The target was the photosystem II protein PsbQ from a cyanobacterium (Cyanophyceae), possibly a single domain of it. PsbQ is an extrinsic subunit on the lumenal side of photosystem II. The site posed a mixed chemical problem: a largely helical surface on which greasy residues (Leu11, Phe23, Val30, Phe63, Met64) lay among the positive charges of Arg59 and Arg60 and the negative charges of Asp10, Glu19 and Asp52. The binder was an antibody Fv, its heavy chain written HC and its light chain LC; residues without a chain label belong to the target. Numbering is sequential along each chain, not an antibody scheme. Nothing was measured in the laboratory: the structures, and the verdict on each edit, were computed with a structure prediction model. Each design was built on the best one so far, called the reference.

Target sequence: MLRVPGVVADLTTSLTVEEKVAFRRQSIRVMKEQFELATVAAKAQDYAIARDNFFVPGRRIWFMFGGTIKRQSPTLYEPLQSRLNRINTSLGQSRPQQNALMSDLQEVNRLMQQAVTTSDANL

Starting binder: VH: QVQLQQSGTELVMPGASVKMSCKASGYTFTSYFMHWVKQRPGQGLEWIGSIYPSEDFISHNEKFKGKATLTVDESSSTAYMQLSSLTSEDSAVYFCSRIPDSKSQRAYWGQGTSVTVSS VL: DIVLTQSPAILSVSPGERVSFSCRASQNVFKILHWYQQRTNESPRLIIKYASKSVSGIPSRFSGSGSGTDFTLSINSVESEDIADYYCQQFLFFALTFGGGTKLELK

Computed backbone of the complex, before any changes:
């Protein structure tokens, strides 16, 4: 189960409030791009590349921003967390179930597009 | 007092594998990233990868995927790096390190492990 | 990936001179950039954190500035003990990169 760790290093400690907002928006965009790369790899059944792209953004950026998404967009947070946990379990297997994995990845991509749109609107 | 103590010099044959260690003390091992850095003689610092022990979370430099494998043993507060299919390009000093973050105002570096790959 | 480009590759100066080291990032790294000193046969040592913040135990002659993509490390009066290689480093999005380094030599 993916967790939102309260203790992963906050690289933004020295940033102003405005810089923290910009960093968050950039991080959401990077996370979306990496999930799209994981989806392309999973579609091709290249699960090693899919794992690399999923676990990098899925764990790296989720560690930092899952709590922020929960506070700002709770209706996006719960389905994102649920799908990310399912994908994490699936990609941890030697033989992921392809149809279920693709369905979960596609839903994450849709929800991440909403997260990007919400972040841009809050300029 | 934070310390990162690395394993000793390795003399190895091409094609072999080597596994080196970085034992951490003086802090909560599982709560910080551990970074691995390569430095060839007379060359700069090159990031290999990073691991967050409590989540077994790994981020690799793409150049080193398939070359380097990062693991931890939480019970001994030790990080490991294994290098596979060694060539002369792998002859270098390898450091483990922590960098500044929200929970740390300092960086800590191990003393380095020298690896020499010779026929 | 974020590329850090350091220039020049080598700085040759006389003792007492002011020297500046340049680091340029290929993307906005905000202020999340650190500077390290490495003397021959030693591990790197942190000298400036978060672009401009001082580090305990580092002489006050070292200072840093910049934000975004352009960063500068300065030594306002170089001493012989400052002969070393200097690296900038970032860990944005948990992908760590170093600049190529600048070697400081005394004339």
């Amino acid at each position: 189960m993916l967790r939102v760790p309260g203790v992963v290093a906050d690289l933004t400690t020295s940033l102003t409030v405005e810089e923290k907002v910009a960093f968050r928006r950039q991080s959401i965009r990077v996370m979306k791009e990496q999930f799209e790369l994981a989806t392309v790899a999973a579609k091709a059944q290249d699960y090693a590349i899919a794992r690399d792209n999923f676990f990098v953004p899925g764990r790296r950026i989720w560690f930092m921003f899952g709590g922020t998404i929960k506070r700002q967009s709770p209706t996006l947070y719960e389905p994102l967390q649920s799908r990310l946990n399912r994908i994490n379990t699936s990609l941890g297997q030697s033989r992921p179930q392809q149809n279920a994995l693709m369905s979960d990845l596609q839903e994450v991509n849709r929800l991440m597009q909403q997260a990007v749109t919400t972040s841009d609107a809050n300029l | 007092q934070v310390q990162l103590q690395q394993s000793g010099t390795e003399l190895v044959m091409p094609g072999a594998s080597v596994k080196m260690s970085c034992k951490a003390s003086g802090y909560t091992f599982t709560s910080y990233f551990m970074h691995w850095v390569k430095q060839r003689p007379g060359q700069g610092l090159e990031w290999i990868g990073s691991i967050y022990p409590s989540e077994d979370f790994i981020s690799h430099n793409e150049k080193f995927k398939g070359k380097a494998t990062l693991t931890v043993d939480e019970s001994s507060s030790t990080a490991y790096m294994q290098l596979s299919s060694l060539t002369s390009e792998d002859s270098a000093v390898y450091f483990c390190s922590r960098i500044p973050d929200s929970k740390s105002q300092r960086a800590y570096w191990g003393q380095g492990t020298s690896v020499t790959v010779s026929s | 990936d974020i590329v850090l480009t350091q220039s020049p590759a080598i700085l040759s100066v006389s003792p007492g001179e002011r020297v500046s080291f340049s680091c340029r990032a290929s993307q906005n790294v905000f202020k999340i950039l650190h500077w390290y000193q490495q003397r021959t046969n030693e591990s790197p040592r942190l000298i400036i954190k978060y672009a401009s913040k001082s580090v305990s135990g580092i002489p006050s002659r070292f200072s840093g500035s910049g934000s975004g993509t352009d960063f500068t490390l300065s030594i306002n009066s170089v001493e012989s003990e400052d002969i070393a290689d200097y690296y900038c480093q970032q860990f944005l999005f948990f992908a760590l990169t170093f600049g190529g380094g600048t070697k400081l030599e005394l004339k």

The first design combined HC serine 102 to aspartate, in CDR-H3, with LC glutamine 27 to aspartate, in CDR-L1. HC Ser102 had packed against Asp10, and LC Gln27 had only grazed Gln26. One would expect this variant to bind the target just as tightly as the reference, which was therefore kept. In the model HC Asp102 hydrogen-bonded to the backbone of Asp10 but also set a second negative charge beside that residue, so a benefit and a cost may have offset each other. LC Asp27 still made only slight contact with Gln26.

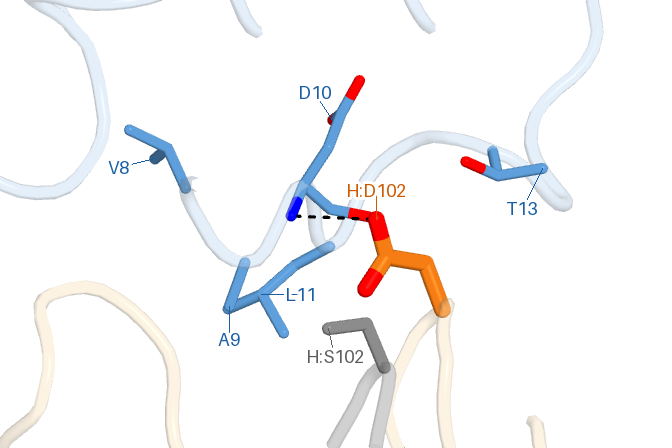
Close-up of HC serine 102 to aspartate near Val8, Asp10, Leu11 and Thr13, with the old side chain in gray, the new one in orange and target residues in blue. Each close-up shows one of several predicted models, with close polar atoms joined by dashes; the text follows the consensus of the predictions, so the two can differ.

The next design changed HC phenylalanine 33 to aspartate, in CDR-H1, and HC glutamate 55 to tyrosine, in CDR-H2. HC Phe33 had no steady contact with the target, while HC Glu55 lay against Phe63. By prediction, the double mutant looked like a clear improvement, and it became the reference. HC Asp33 formed a salt bridge with Arg60, whereas HC Tyr55 made only light contact with Asn88. The new pairing of opposite charges is the likelier source of the gain, but the pose also shifted and the edits were not separated.

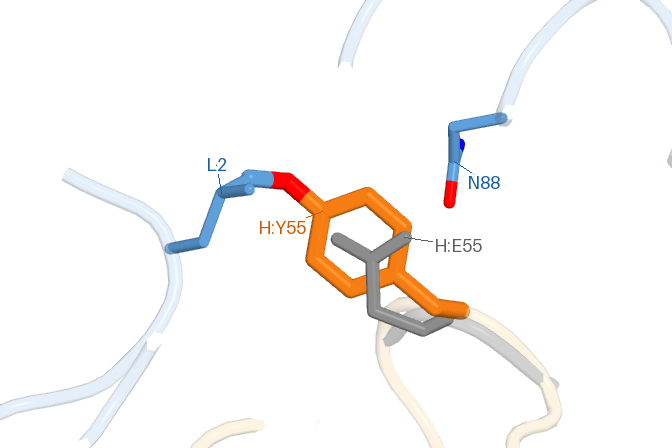
Close-up of HC glutamate 55 to tyrosine near Leu2 and Asn88, with the old binder laid onto the new pose.

LC phenylalanine 94 to arginine was then tried alone. This CDR-L3 residue had packed against Arg60 and Met64. The predicted outcome, with the reference as the point of comparison, was a heavy loss, and the edit was dropped. No reliable pose emerged, so no new contacts can be described. A plausible reason is charge: the edit brought a positive side chain to a place where the target already presented Arg60.

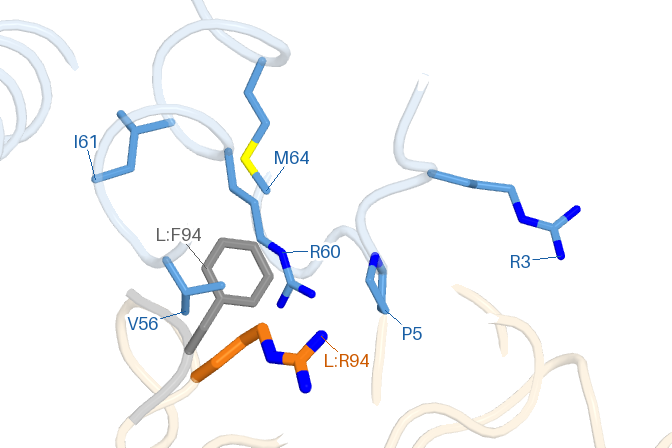
Close-up of LC phenylalanine 94 to arginine near Arg3, Val56, Arg60, Ile61 and Met64.

HC tyrosine 52 to phenylalanine, in CDR-H2, removed a single hydroxyl group. The tyrosine had made only marginal contact with Arg60. Predicted binding remained comparable, and the reference stood. HC Phe52 touched Arg60 just as lightly, which suggests that the hydroxyl had contributed little there. Nearby, HC Phe57 exchanged its contacts with Arg59 and Arg60 for packing on Val56, with no visible net effect.

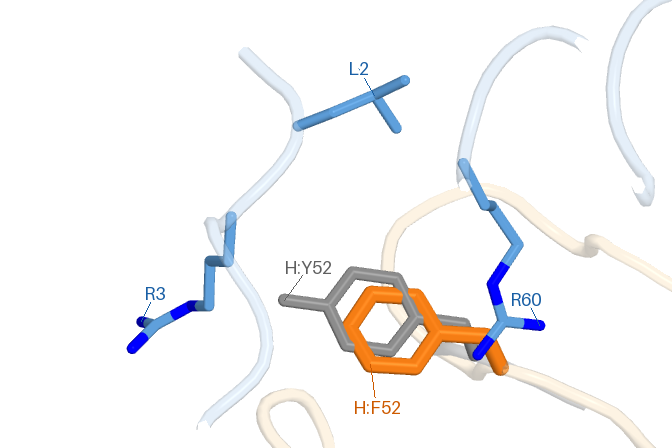
Close-up of HC tyrosine 52 to phenylalanine near Leu2, Arg3 and Arg60.

A further design paired HC aspartate 33 to leucine with LC phenylalanine 30 to methionine. The aspartate held the salt bridge with Arg60; the phenylalanine, in CDR-L1, packed against Ala22, Phe23 and Gln26. As for this pair, the binder was predicted to end up binding far worse, and the reference was unchanged. The model settled on no dependable pose. Leucine cannot supply the negative charge that had faced Arg60, which may explain part of the loss, but the share due to LC Met30 is unknown.

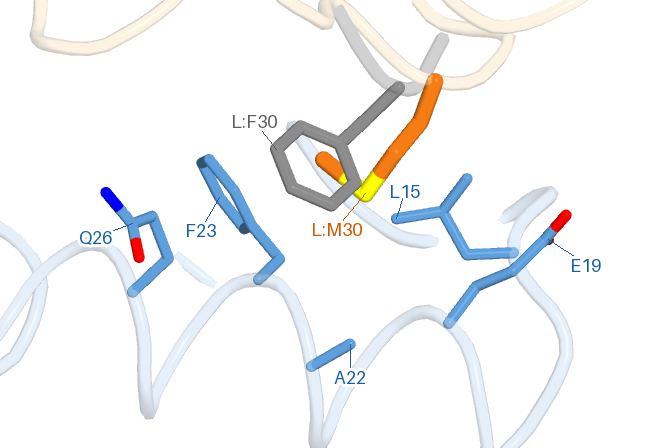
Close-up of LC phenylalanine 30 to methionine near Glu19, Ala22, Phe23 and Gln26.

HC tyrosine 55 to leucine was next combined with LC phenylalanine 94 to proline. The tyrosine had brushed Asn88, and the phenylalanine had packed on Arg60 and Met64. One would expect the double mutant to bind the target much more weakly than the reference, which was retained. Again the predicted pose was too uncertain to interpret. Proline offers less surface than phenylalanine for packing, a possible cause, though the two edits were never tested apart.

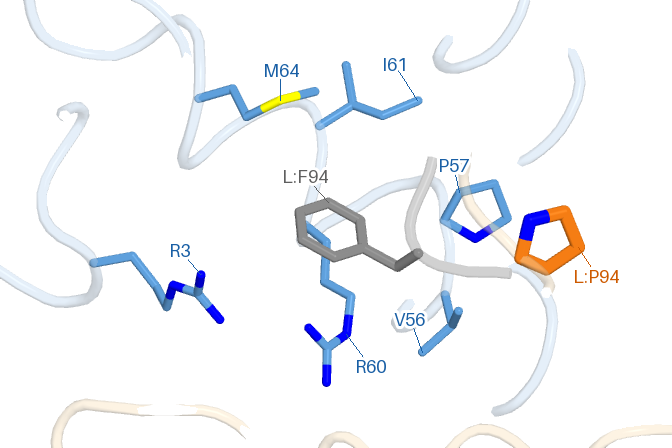
Close-up of LC phenylalanine 94 to proline near Val56, Pro57, Arg60, Ile61 and Met64, with the variant laid onto the earlier design's pose.

In the following design, HC aspartate 33 became methionine and HC tyrosine 52 became glutamate. The first residue had supplied the salt bridge with Arg60, and the second had only skimmed the same arginine. In the predictions, this looked like a step backward, plain in size, and neither edit was kept. HC Glu52 now formed a salt bridge with Arg60, while HC Met33 scarcely met it, and the pose shifted. An acid at HC 52 apparently did not make up for the one lost at HC 33, although the contacts do not show why.

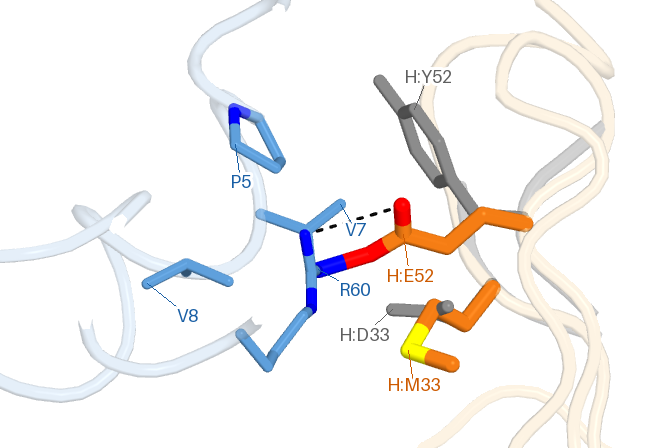
Close-up of HC tyrosine 52 to glutamate and HC aspartate 33 to methionine near Val7, Val8 and Arg60, with the old binder laid onto the new pose.

HC lysine 103 to arginine, in CDR-H3, was joined with LC phenylalanine 93 to tyrosine, in CDR-L3. The lysine had packed on Val4, and the phenylalanine sat among Phe23, Gln26, Ser27, Val30 and Ile61. The predicted binding outcome, set against the reference, was a clear gain, and both edits were carried forward. HC Arg103 made only slight contact with Gly6. LC Tyr93 kept most of the greasy packing, reached Pro57 and added hydrogen bonds to Gln26 and Ser27. Its polar hydroxyl probably helped, but this pair alone could not prove it.

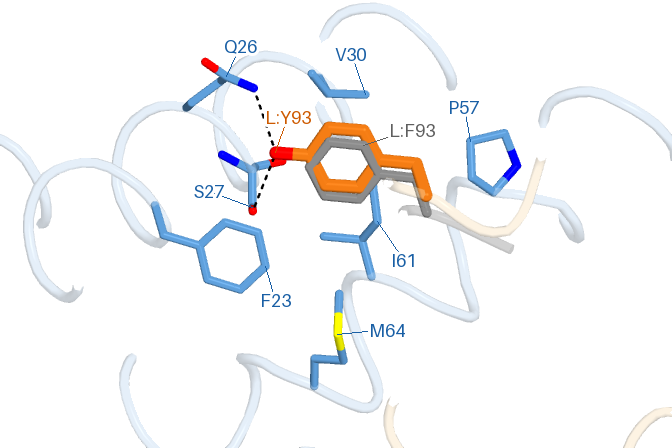
Close-up of LC phenylalanine 93 to tyrosine near Phe23, Gln26, Ser27, Val30, Pro57 and Ile61.

HC phenylalanine 57 to valine, in CDR-H2, was a single edit. The phenylalanine had packed on Phe55 and Val56. Predicted binding of the target improved greatly, and the variant became the reference. HC Val57 touched only Phe55, so its own contacts do not explain the gain. Around it, HC Asp33 moved its salt bridge from Arg60 to Arg59, and HC Tyr52 packed on Arg59 and Phe63. The smaller side chain may have left room for this rearrangement.

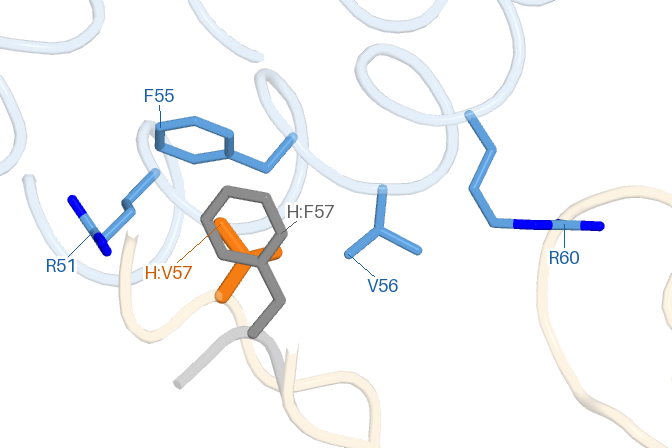
Close-up of HC phenylalanine 57 to valine near Arg51, Phe55, Val56 and Arg60.

HC aspartate 101 to asparagine, in CDR-H3, accompanied LC leucine 92 to aspartate, in CDR-L3. HC Asp101 had no steady target contact; LC Leu92 packed on Phe23, and its backbone hydrogen-bonded to Arg60. As for this pair, the binder was expected to finish much worse off, and the reference held. No trustworthy pose was returned. Placing a charged side chain against the greasy Phe23 is a reasonable suspect, but the part played by HC Asn101 remains open.

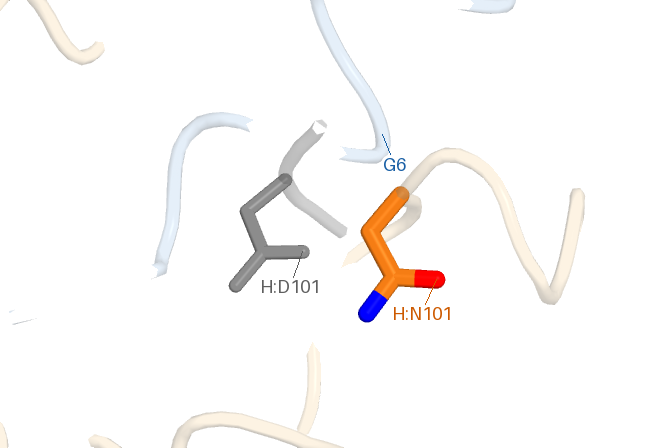
Close-up of HC aspartate 101 to asparagine near Gly6.

LC phenylalanine 30 to lysine was tested with LC tyrosine 50 to threonine. The former had packed on Ala22, Phe23 and Gln26, and the latter, in CDR-L2, on Asp10 and Leu11. One would expect the variant, beside the reference, to bind far more weakly; it was set aside. The model could not place it with confidence. Both edits removed an aromatic ring from the contact surface, which may be why, though their effects cannot be divided.

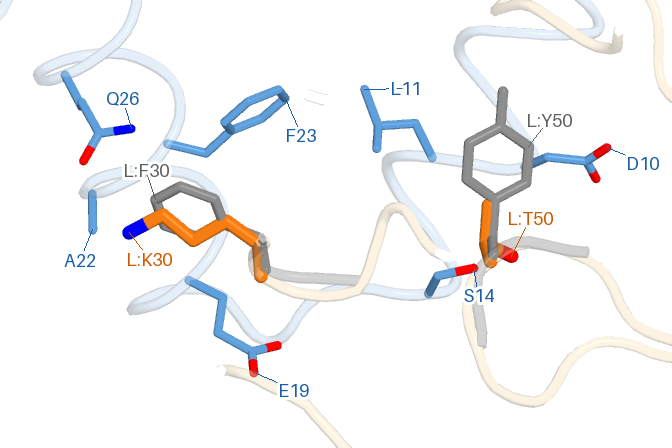
Close-up of LC phenylalanine 30 to lysine and LC tyrosine 50 to threonine near Asp10, Leu11, Ala22, Phe23 and Gln26, with the variant laid onto the earlier design's pose.

HC aspartate 33 to histidine was combined with HC aspartate 101 to isoleucine. HC Asp33 had formed the salt bridge with Arg59, and HC Asp101 still had no steady contact. On the predictions, the double mutant looked like a large step backward, and the reference stayed in place. HC His33 packed on and hydrogen-bonded to Arg60, and HC Ile101 just reached Leu11. The pose shifted, and HC Tyr52 lost its packing on Arg59 and Phe63. Histidine does not offer aspartate's negative charge, a likely but unisolated cause.

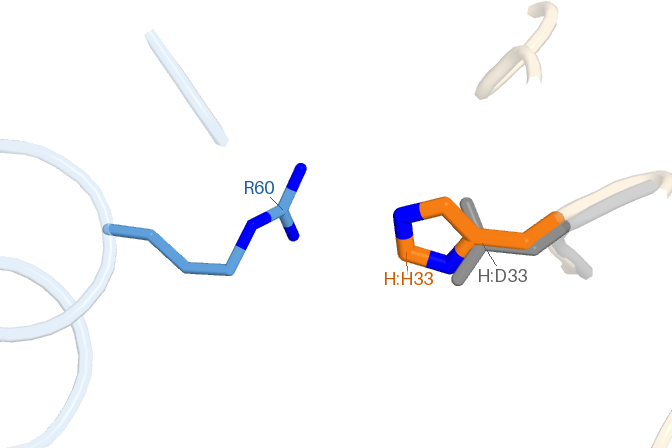
Close-up of HC aspartate 33 to histidine near Arg60, with the old binder laid onto the new pose.

LC phenylalanine 91 to tryptophan, in CDR-L3, enlarged an aromatic residue that had packed on Arg60 and hydrogen-bonded to it through its backbone. The predicted outcome relative to the reference was a plain loss, and the edit was not adopted. LC Trp91 packed on Met64 instead, and both contacts with Arg60 disappeared. The extra bulk probably fitted poorly. HC Tyr52 also lost its packing on Arg59 and Phe63.

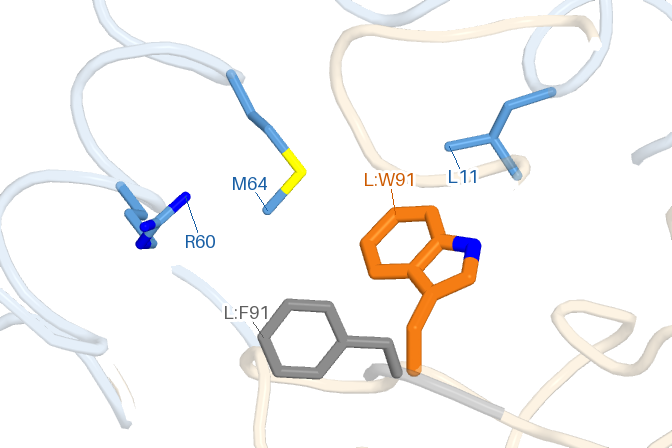
Close-up of LC phenylalanine 91 to tryptophan near Leu11, Arg60 and Met64.

LC tyrosine 93 to phenylalanine reversed one earlier edit on its own. The tyrosine had packed on Phe23, Ser27, Val30, Pro57 and Ile61, with side-chain hydrogen bonds to Gln26 and Ser27 and a backbone one to Arg60. Predicted binding deteriorated sharply, and the tyrosine was kept. LC Phe93 retained most of the packing but none of those hydrogen bonds. Losing the polar hydroxyl is the likely reason, and the result supports a real share for the tyrosine in the earlier paired gain.

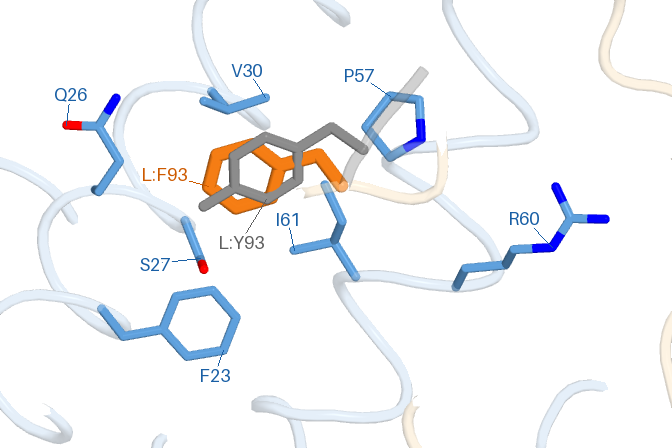
Close-up of LC tyrosine 93 to phenylalanine near Phe23, Gln26, Ser27, Val30, Pro57, Arg60 and Ile61.

The best design overall was thus the one reached with HC Val57, which also carried HC Asp33, HC Tyr55, HC Arg103 and LC Tyr93. It was predicted to bind far better than the starting binder.

Final binder: VH: QVQLQQSGTELVMPGASVKMSCKASGYTFTSYDMHWVKQRPGQGLEWIGSIYPSYDVISHNEKFKGKATLTVDESSSTAYMQLSSLTSEDSAVYFCSRIPDSRSQRAYWGQGTSVTVSS VL: DIVLTQSPAILSVSPGERVSFSCRASQNVFKILHWYQQRTNESPRLIIKYASKSVSGIPSRFSGSGSGTDFTLSINSVESEDIADYYCQQFLYFALTFGGGTKLELK

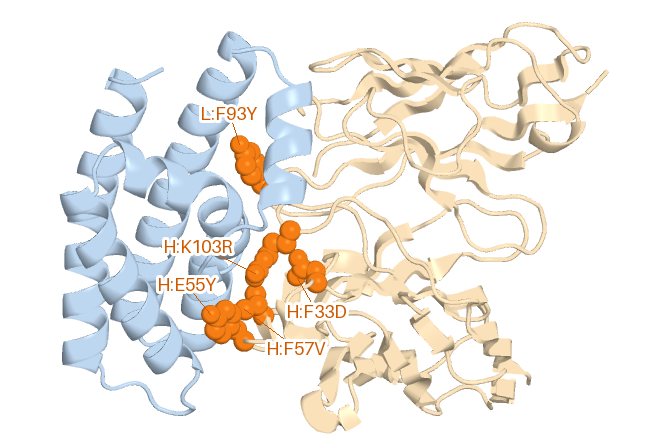
The whole final complex, with the target in pale blue, the binder in pale orange and the side chains that differ from the start as orange spheres.

Taken together, the predictions favored a binder that met the arginines with acid and the greasy helical surface with well-fitted aromatic rings. At HC 33 they favored aspartate, facing Arg59 or Arg60; leucine, methionine and histidine all accompanied losses, though always beside a second edit. At HC 57 the smaller valine was clearly preferred to phenylalanine. LC 93 called for tyrosine, which combined packing with hydrogen bonds to Gln26 and Ser27, and LC 91 for phenylalanine rather than the bulkier tryptophan. LC 94 also favored phenylalanine: arginine there was very costly, and proline fared badly in a pair. Aromatic residues at LC 30 and LC 50 and a greasy one at LC 92 seem worth keeping, with the caution that their replacements were tested only in combination. HC 52 tolerated loss of its hydroxyl. In the final model, LC Lys31 and LC Lys49 also paired with Glu19 and Asp10, but neither was varied. The main things to avoid were added positive charge near Arg60, loss of the acid at HC 33, and excess bulk at HC 57 or LC 91.